The antibody covered a mostly helical surface of its target, phage tail assembly chaperone G from Enterococcus, where exposed aromatic and methionine side chains lay among glutamates and glutamines. All structures and changes in binding described here came from computation, and none was measured.

Target sequence: MIELQLKLDGKKKIFKANKVNPKTMRNLIVFYEKFEKEEYSELEALDAMIMIAVDIFKNPLLDFDAILEGFDSFEEMMQALEQVMVQIQEIESDGKKSKTGKK

Starting antibody: VH: EVQLQQPGPVLVKPGASVRMSCKASGYTFTSYYMNWVKQSHGKSLEWIGIINPNNGKTKYNQKFKGKATLTVDTSSSTAYMELNSLTSEDSAVYYCTRPPLLGIFKRDRDYWGQGTSVTVSS VL: DVVLTQTPLSLPVNIGDQASISCKSTKSLVNIYGLLQLDWYLQKPGQSPQLLIYLSKKRASGVPDRFSGSGSGTDFTLKISRVEAEDLGVYYCFQSFDDYTFGSGTKLEIK

The two are predicted to dock like this:
């Protein structure tokens, strides 16, 4: 389960996704490749990661501004976005591990 | 500024339980996972488990399932580990630590407590 | 389970020498994003471990550029270009790809 928690209209809200579709997964891989190559400014990398998070959950209440406004600090927002990426990695690894063994 | 404060050495008897604390300060406690690490004989490091303070979810090293229990008290920004049914093999230094996740956006450093030395003796 | 094998277990050096420490994994540590989930820690005498290198090659905050990491899916190297007295201690590799495990450690010490 992939989860993102933030404040929406002053209340705690949790967004959930079971899977990441192939297009969004490709966009994540391209994002990390560009980030590793230092092809982003810090602002560009932030904006790209926020938009990827929007695409992951596909919820009309979760847009670019909802993520920017949903945290008490920049540090909390960045940590939450990275936790989403860790959760995706865990789901993909566990699925492969339990289904076919190690690759 | 970020600190993880752990208690000093404890001496306990075999068969007992011990609960040790890790008090966090200088950051938002619920925003970061907390890990626990055992170090035997000053050289062996073993990961015990991880807790998400925001929702209390835990994941344990299989070796420590049933031995260690991780909890948090968010009102006091404190993580806890309880070890049960102590034996001499549990004598070690126990660290709490806050590692960076992927570290991509904020190049955070890790933070470690000073460690709590647990000695199990008859 | 992923096993990390460090070599050498003990590395005697003189101050100013180059040092090289190897960590070999029984399983590829490349995650779904193409990142190598292998870190390096230093534990100086009497201290807690501290992170030196994360994602195989990225230096943690405050780590001098004489430290460098490299590697591929299973083979990783930590290099110190010129050893200083403050670099002495035990170096551990650590993987977070599949569960979490540490290597057995490499003690960097004066000849």

Numbering runs sequentially along each chain. Antibody residues are marked VH or VL, and unmarked residues are the target's. At the outset, VH CDR-H3 lay against F35, M49 and M78 and hydrogen-bonded to E82 through its backbone, while VL CDR-L1 covered M25, L28 and Y32. Each step modified the baseline, the best design up to that point.

## Step 1: VH 34 and 104

Two VH mutations, M to I at position 34 and I to V at position 104, were predicted to be advantageous and entered the baseline. Position 34 made no lasting contact either way. The smaller valine kept the backbone hydrogen bond to E82 and added F31 and M49 to its packing partners Y32 and F35, suggesting a better fit, though it was not tested alone.

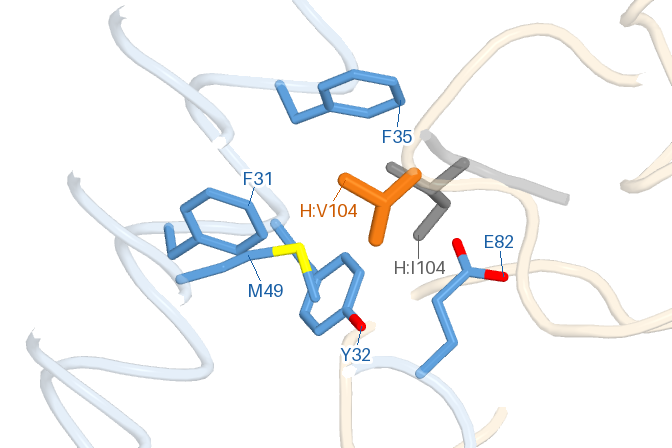
VH I104V beside target F31, Y32, F35, M49 and E82, with the old side chain gray, the new one orange and target residues blue. Here and below, any dashes link polar atoms that lie close in one sampled model; the text follows the consensus of the predictions, so the two can differ.

## Step 2: VH 54 and 104, VL 33 and 98

With VH N to S at position 54 and V to R at 104, plus VL Y to I at 33 and D to E at 98, predicted affinity was far lower. The antibody could not be placed reliably. Arginine probably suited valine's hydrophobic surroundings poorly, and isoleucine lacked the hydroxyl available to VL Y33 for bonding to the M85 backbone.

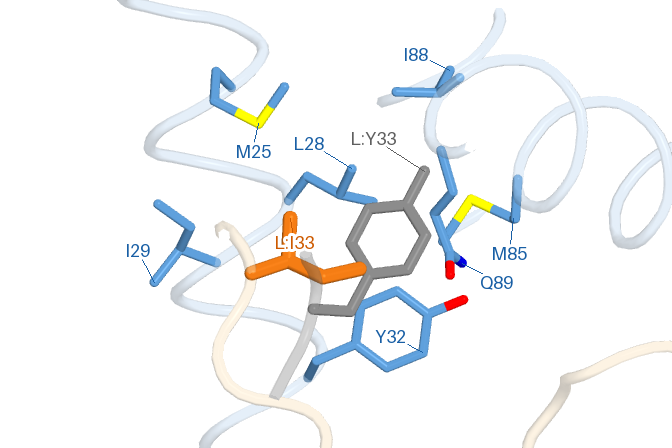
VL Y33I near target L28, Y32 and M85.

## Step 3: VH 32 and 54, VL 31 and 33

Combining VH Y to F at position 32 and N to D at 54 with VL N to Q at 31 and Y to H at 33 was computed to be strongly unfavorable. No dependable pose emerged. The original residues had all touched the target, hydrogen-bonding to Q5, Q89 and M85 among them, so blame could not be assigned.

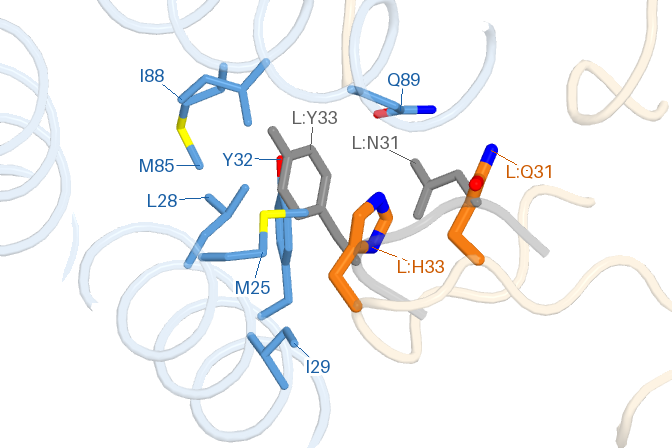
VL Y33H and N31Q near target Y32, M85 and Q89.

## Step 4: VH 101 and 104

Changing VH L to R at position 101 and V to H at 104 was predicted to be very harmful. Arginine gained a salt bridge to E82, but histidine lost the backbone bond to it, and VH L102 left M85 and V86. The charge pair apparently could not repay those losses.

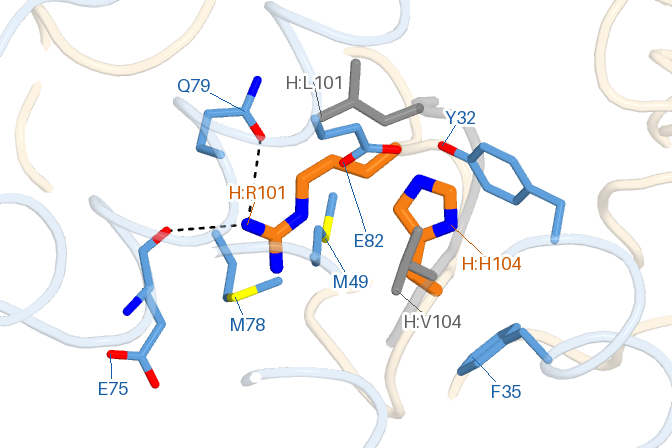
VH V104H and L101R near target F35, M49 and E82.

## Step 5: VH 31 and 32

VH S to L at position 31 with Y to H at 32 was predicted to be tolerated, without displacing the baseline. Leucine traded backbone bonds to Q79 and Q83 for packing on A80, while histidine added a hydrogen bond to Q79. Gains and losses seemed to cancel.

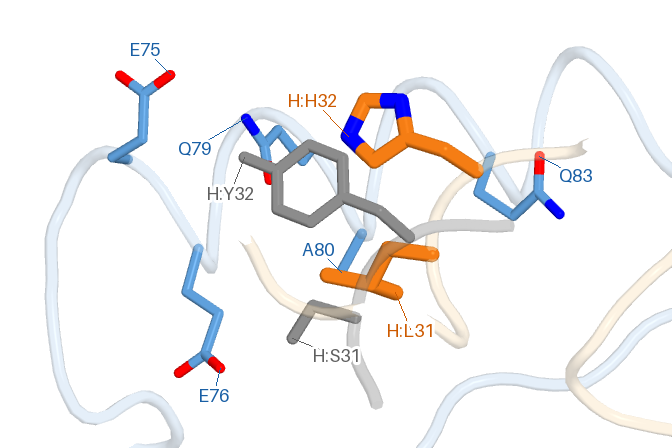
VH S31L and Y32H near target Q79, A80 and Q83.

## Step 6: VH 28 and VL 99

After VH T to D at position 28 and VL D to S at 99, the antibody was less likely to bind, by the model. Threonine had packed against E76 and hydrogen-bonded to it; aspartate only grazed it, plausibly repelled by the like charge. VL 99 had no consistent contact in either form.

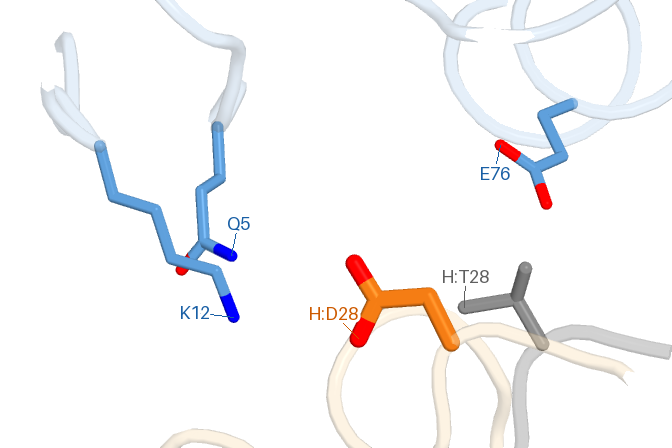
VH T28D near target K12 and E76.

## Step 7: VH 104 and 107

Predicted affinity fell sharply with VH V to F at position 104 and R to K at 107. Phenylalanine kept valine's partners, but the pose moved and lysine dropped arginine's salt bridge to E82. Either crowding by the ring or the lost bridge could have contributed.

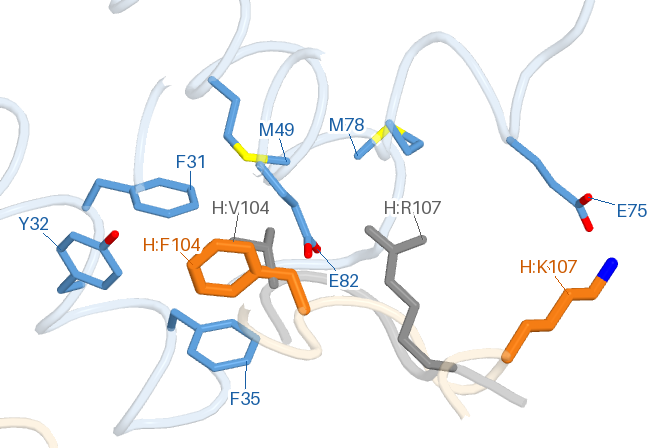
VH V104F and R107K near target F35, M49 and E82.

## Step 8: VH 103

VH G to Q at position 103 was predicted to be severely damaging by itself, and left the pose uncertain. Glycine had bonded to E82 through its backbone. Having no side chain, it probably allowed a tight turn or close approach that glutamine could not.

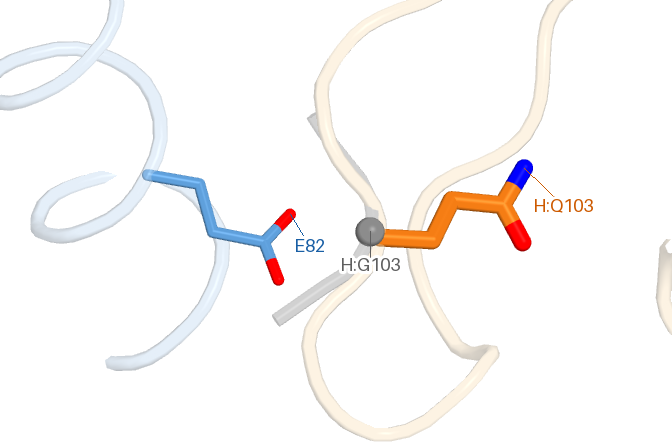
VH G103Q beside target E82.

## Step 9: VL 33 and 35

The VL pair Y to H at position 33 and L to F at 35 was computed to be highly unfavorable, with no trustworthy placement. Both originals had packed against target Y32. A smaller, more polar ring beside a bulkier neighbor may have spoiled that fit.

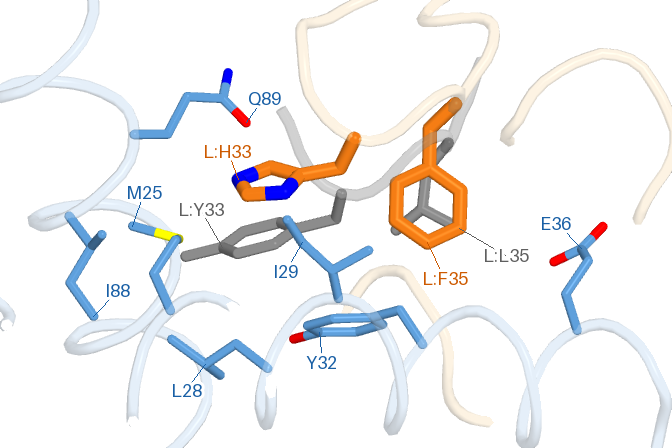
VL Y33H and L35F, laid onto the baseline pose, near target L28, Y32 and E36.

## Step 10: VL 37

VL Q to K at position 37 made binding far less likely, by the model, and no convincing complex formed. Glutamine had hydrogen-bonded to Q89. Its neutral amide can both donate and accept, whereas lysine only donates and may have brought an unpaired charge into the interface.

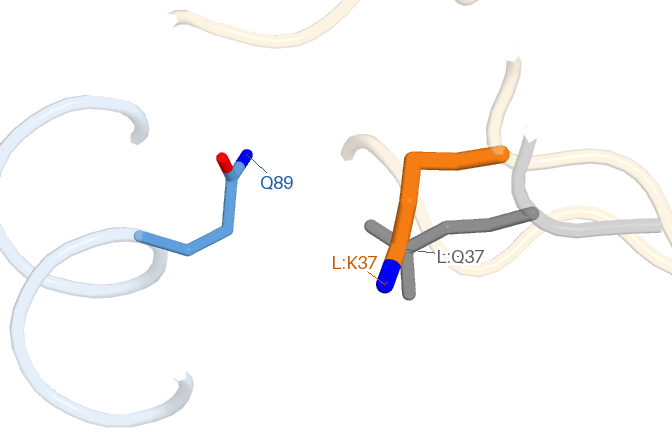
VL Q37K beside target Q89.

## Step 11: VH 32

VH Y to R at position 32 was predicted to be harmless but no improvement, so the baseline stood. Tyrosine had rested on Q79, while arginine merely brushed Q79 and Q83 in a shifted pose. This ring therefore appeared dispensable.

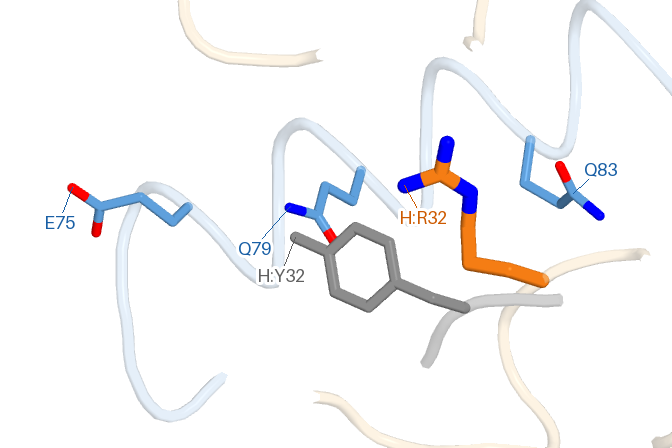
VH Y32R near target E75, Q79 and Q83.

## Step 12: VH 101 and 104, VL 33 and 99

VH L to F at position 101 and V to R at 104, together with VL Y to K at 33 and D to F at 99, gave much lower predicted affinity. The pose was unreliable. Positive charges replaced two residues that had packed against hydrophobic target side chains, a likely but unisolated cause.

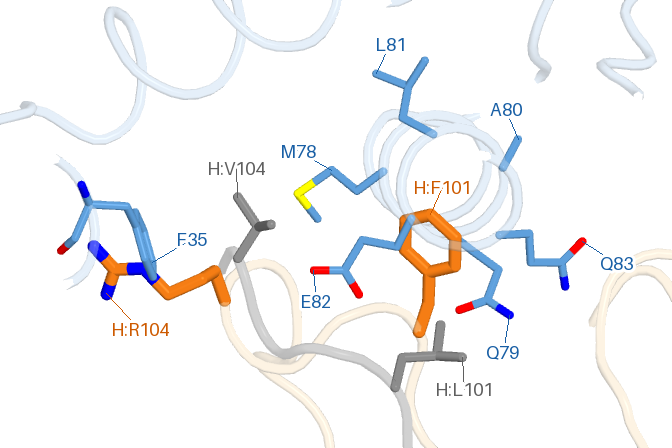
VH V104R and L101F, laid onto the baseline pose, near target F35, Q79 and E82.

## Step 13: VH 102 and 105

VH L to V at position 102 with F to I at 105 was predicted to be harmful. Valine lost M85 and V86, and isoleucine touched only F35 where phenylalanine had reached A45, L46, M49 and M78. The pose shifted and VH G103 lost its bond to E82. The smaller side chains probably underfilled the surface.

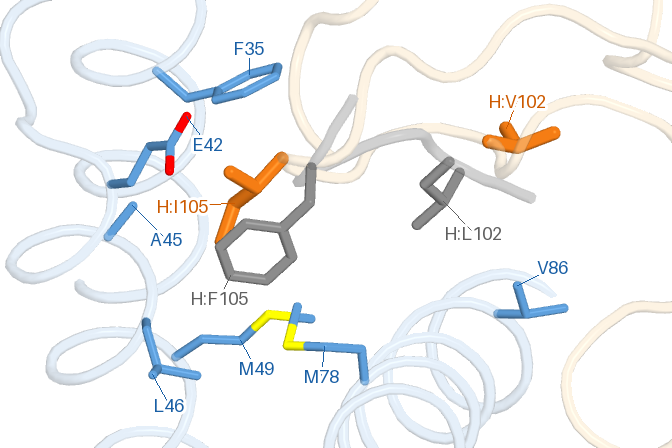
VH F105I and L102V near target F35, M49, M78 and V86.

## Step 14: VH 56, 105 and 107, VL 32

VH G to D at position 56, F to Y at 105 and R to D at 107, with VL I to Q at 32, were predicted to be helpful and became the new baseline.

In a shifted pose, tyrosine packed on F74, E75 and M78 and made a backbone bond to E82. Glutamine gave up packing on I88 and Q89 but hydrogen-bonded to E92. Neither aspartate made steady contact, so the VH 107 salt bridge to E82 was not indispensable. No single mutation could be credited.

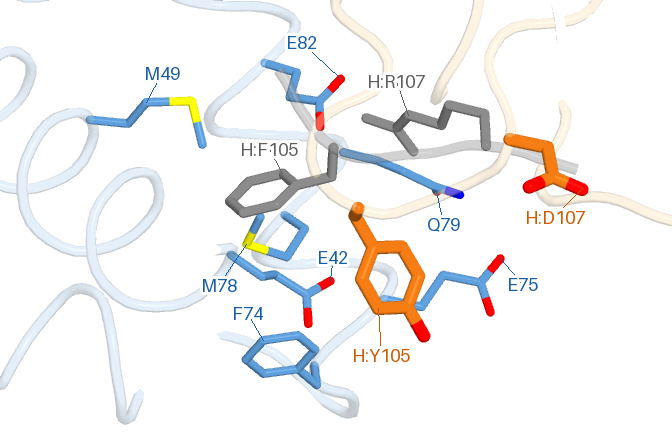
VH F105Y and R107D near target F74, E75, M78 and E82.

## Step 15: VH 105

VH Y to A at position 105 was computed to be very unfavorable, and no reliable pose remained. A methyl group could hardly replace the ring's packing on F74, E75 and M78, which suggested that the ring was an anchor.

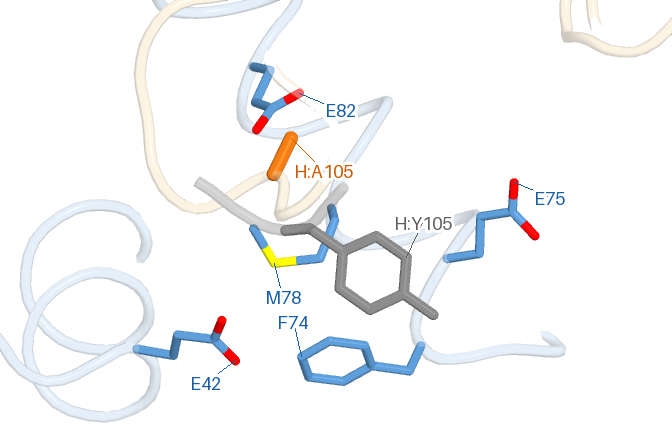
VH Y105A near target F74, E75 and M78.

## Step 16: VH 52, 54 and 102, VL 33

Predicted affinity dropped steeply with VH N to R at position 52, N to S at 54 and L to I at 102, plus VL Y to S at 33. Placement was doubtful. Serine was probably too small to cover M25, L28, I29 and Y32 as tyrosine had, although the VH 52 bond to Q83 and VH 102 packing were also at stake.

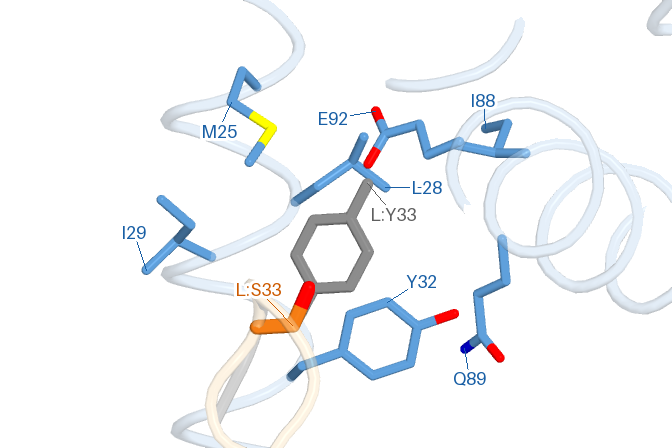
VL Y33S, laid onto the baseline pose, near target M25, L28, I29 and Y32.

## Step 17: VH 100

VH P to L at position 100 was predicted to be advantageous and was carried forward. Neither residue held a target contact, so the effect seemed indirect. Removing proline's backbone constraint may have let the loops resettle: VH T28 bonded to E76 and VH Y32 to E75, although some other contacts disappeared.

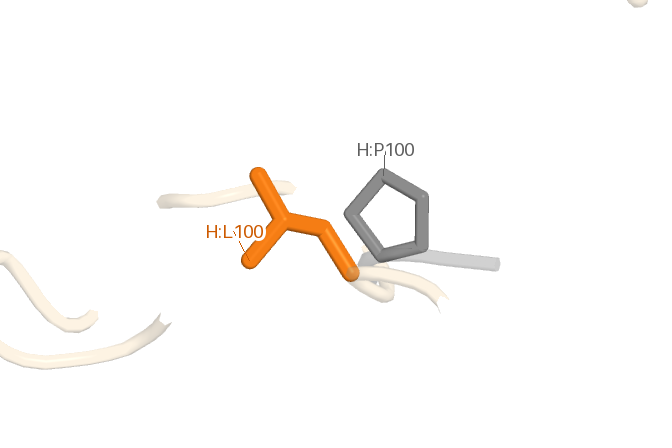
VH P100L, with no target residue close enough to draw.

## Step 18: VH 103 and 105, VL 35 and 57

VH G to R at position 103 and Y to L at 105, with VL L to M at 35 and K to W at 57, were predicted to be highly damaging. No credible pose was found. The set removed the glycine and ring implicated earlier, along with the VL K57 salt bridge to E36.

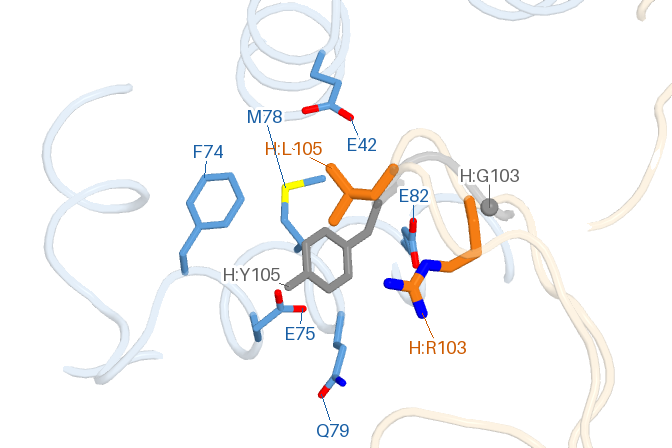
VH Y105L and G103R near target F74, M78 and E82.

## What the predictions favored

The best design came from step 17, with a confidently modelled interface and far higher predicted affinity than the start. It carried VH M34I, G56D, P100L, I104V, F105Y and R107D, and VL I32Q.

Final antibody: VH: EVQLQQPGPVLVKPGASVRMSCKASGYTFTSYYINWVKQSHGKSLEWIGIINPNNDKTKYNQKFKGKATLTVDTSSSTAYMELNSLTSEDSAVYYCTRPLLLGVYKDDRDYWGQGTSVTVSS VL: DVVLTQTPLSLPVNIGDQASISCKSTKSLVNQYGLLQLDWYLQKPGQSPQLLIYLSKKRASGVPDRFSGSGSGTDFTLKISRVEAEDLGVYYCFQSFDDYTFGSGTKLEIK

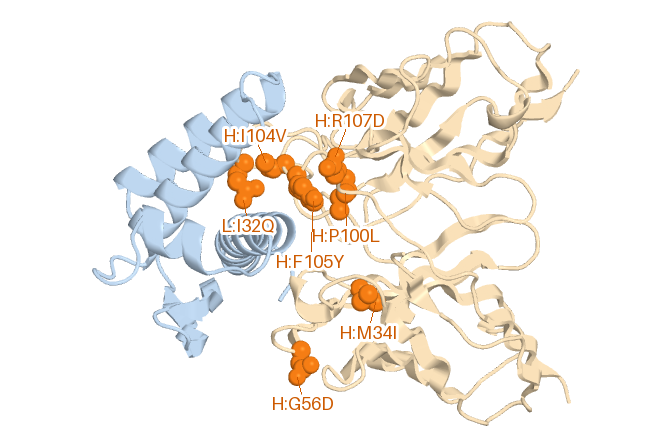
The final complex, with the target pale blue, the antibody pale orange and mutated side chains as orange spheres.

The predictions favored an interface centered on VH 102 to 105, all four bonding to E82 through the backbone. The preferred side chains were leucine at 102 against M85 and V86, glycine at 103, a small hydrophobe at 104 against F35 and M49, and an aromatic ring at 105 against M78. Behind them, leucine was preferred to proline at VH 100.

Around this core, the models favored VL Y33 and L35 against target Y32, glutamine at VL 37, VL K57 opposite E36 and neutral VH T28 beside E76, while VH 31 and 32 were permissive. The changes to avoid were a side chain at VH 103, a much smaller residue at VH 105 and lysine at VL 37. Bulk or charge at VH 104, replacing VL Y33 and an acid facing E76 also looked unfavorable, though these were tested only alongside other mutations.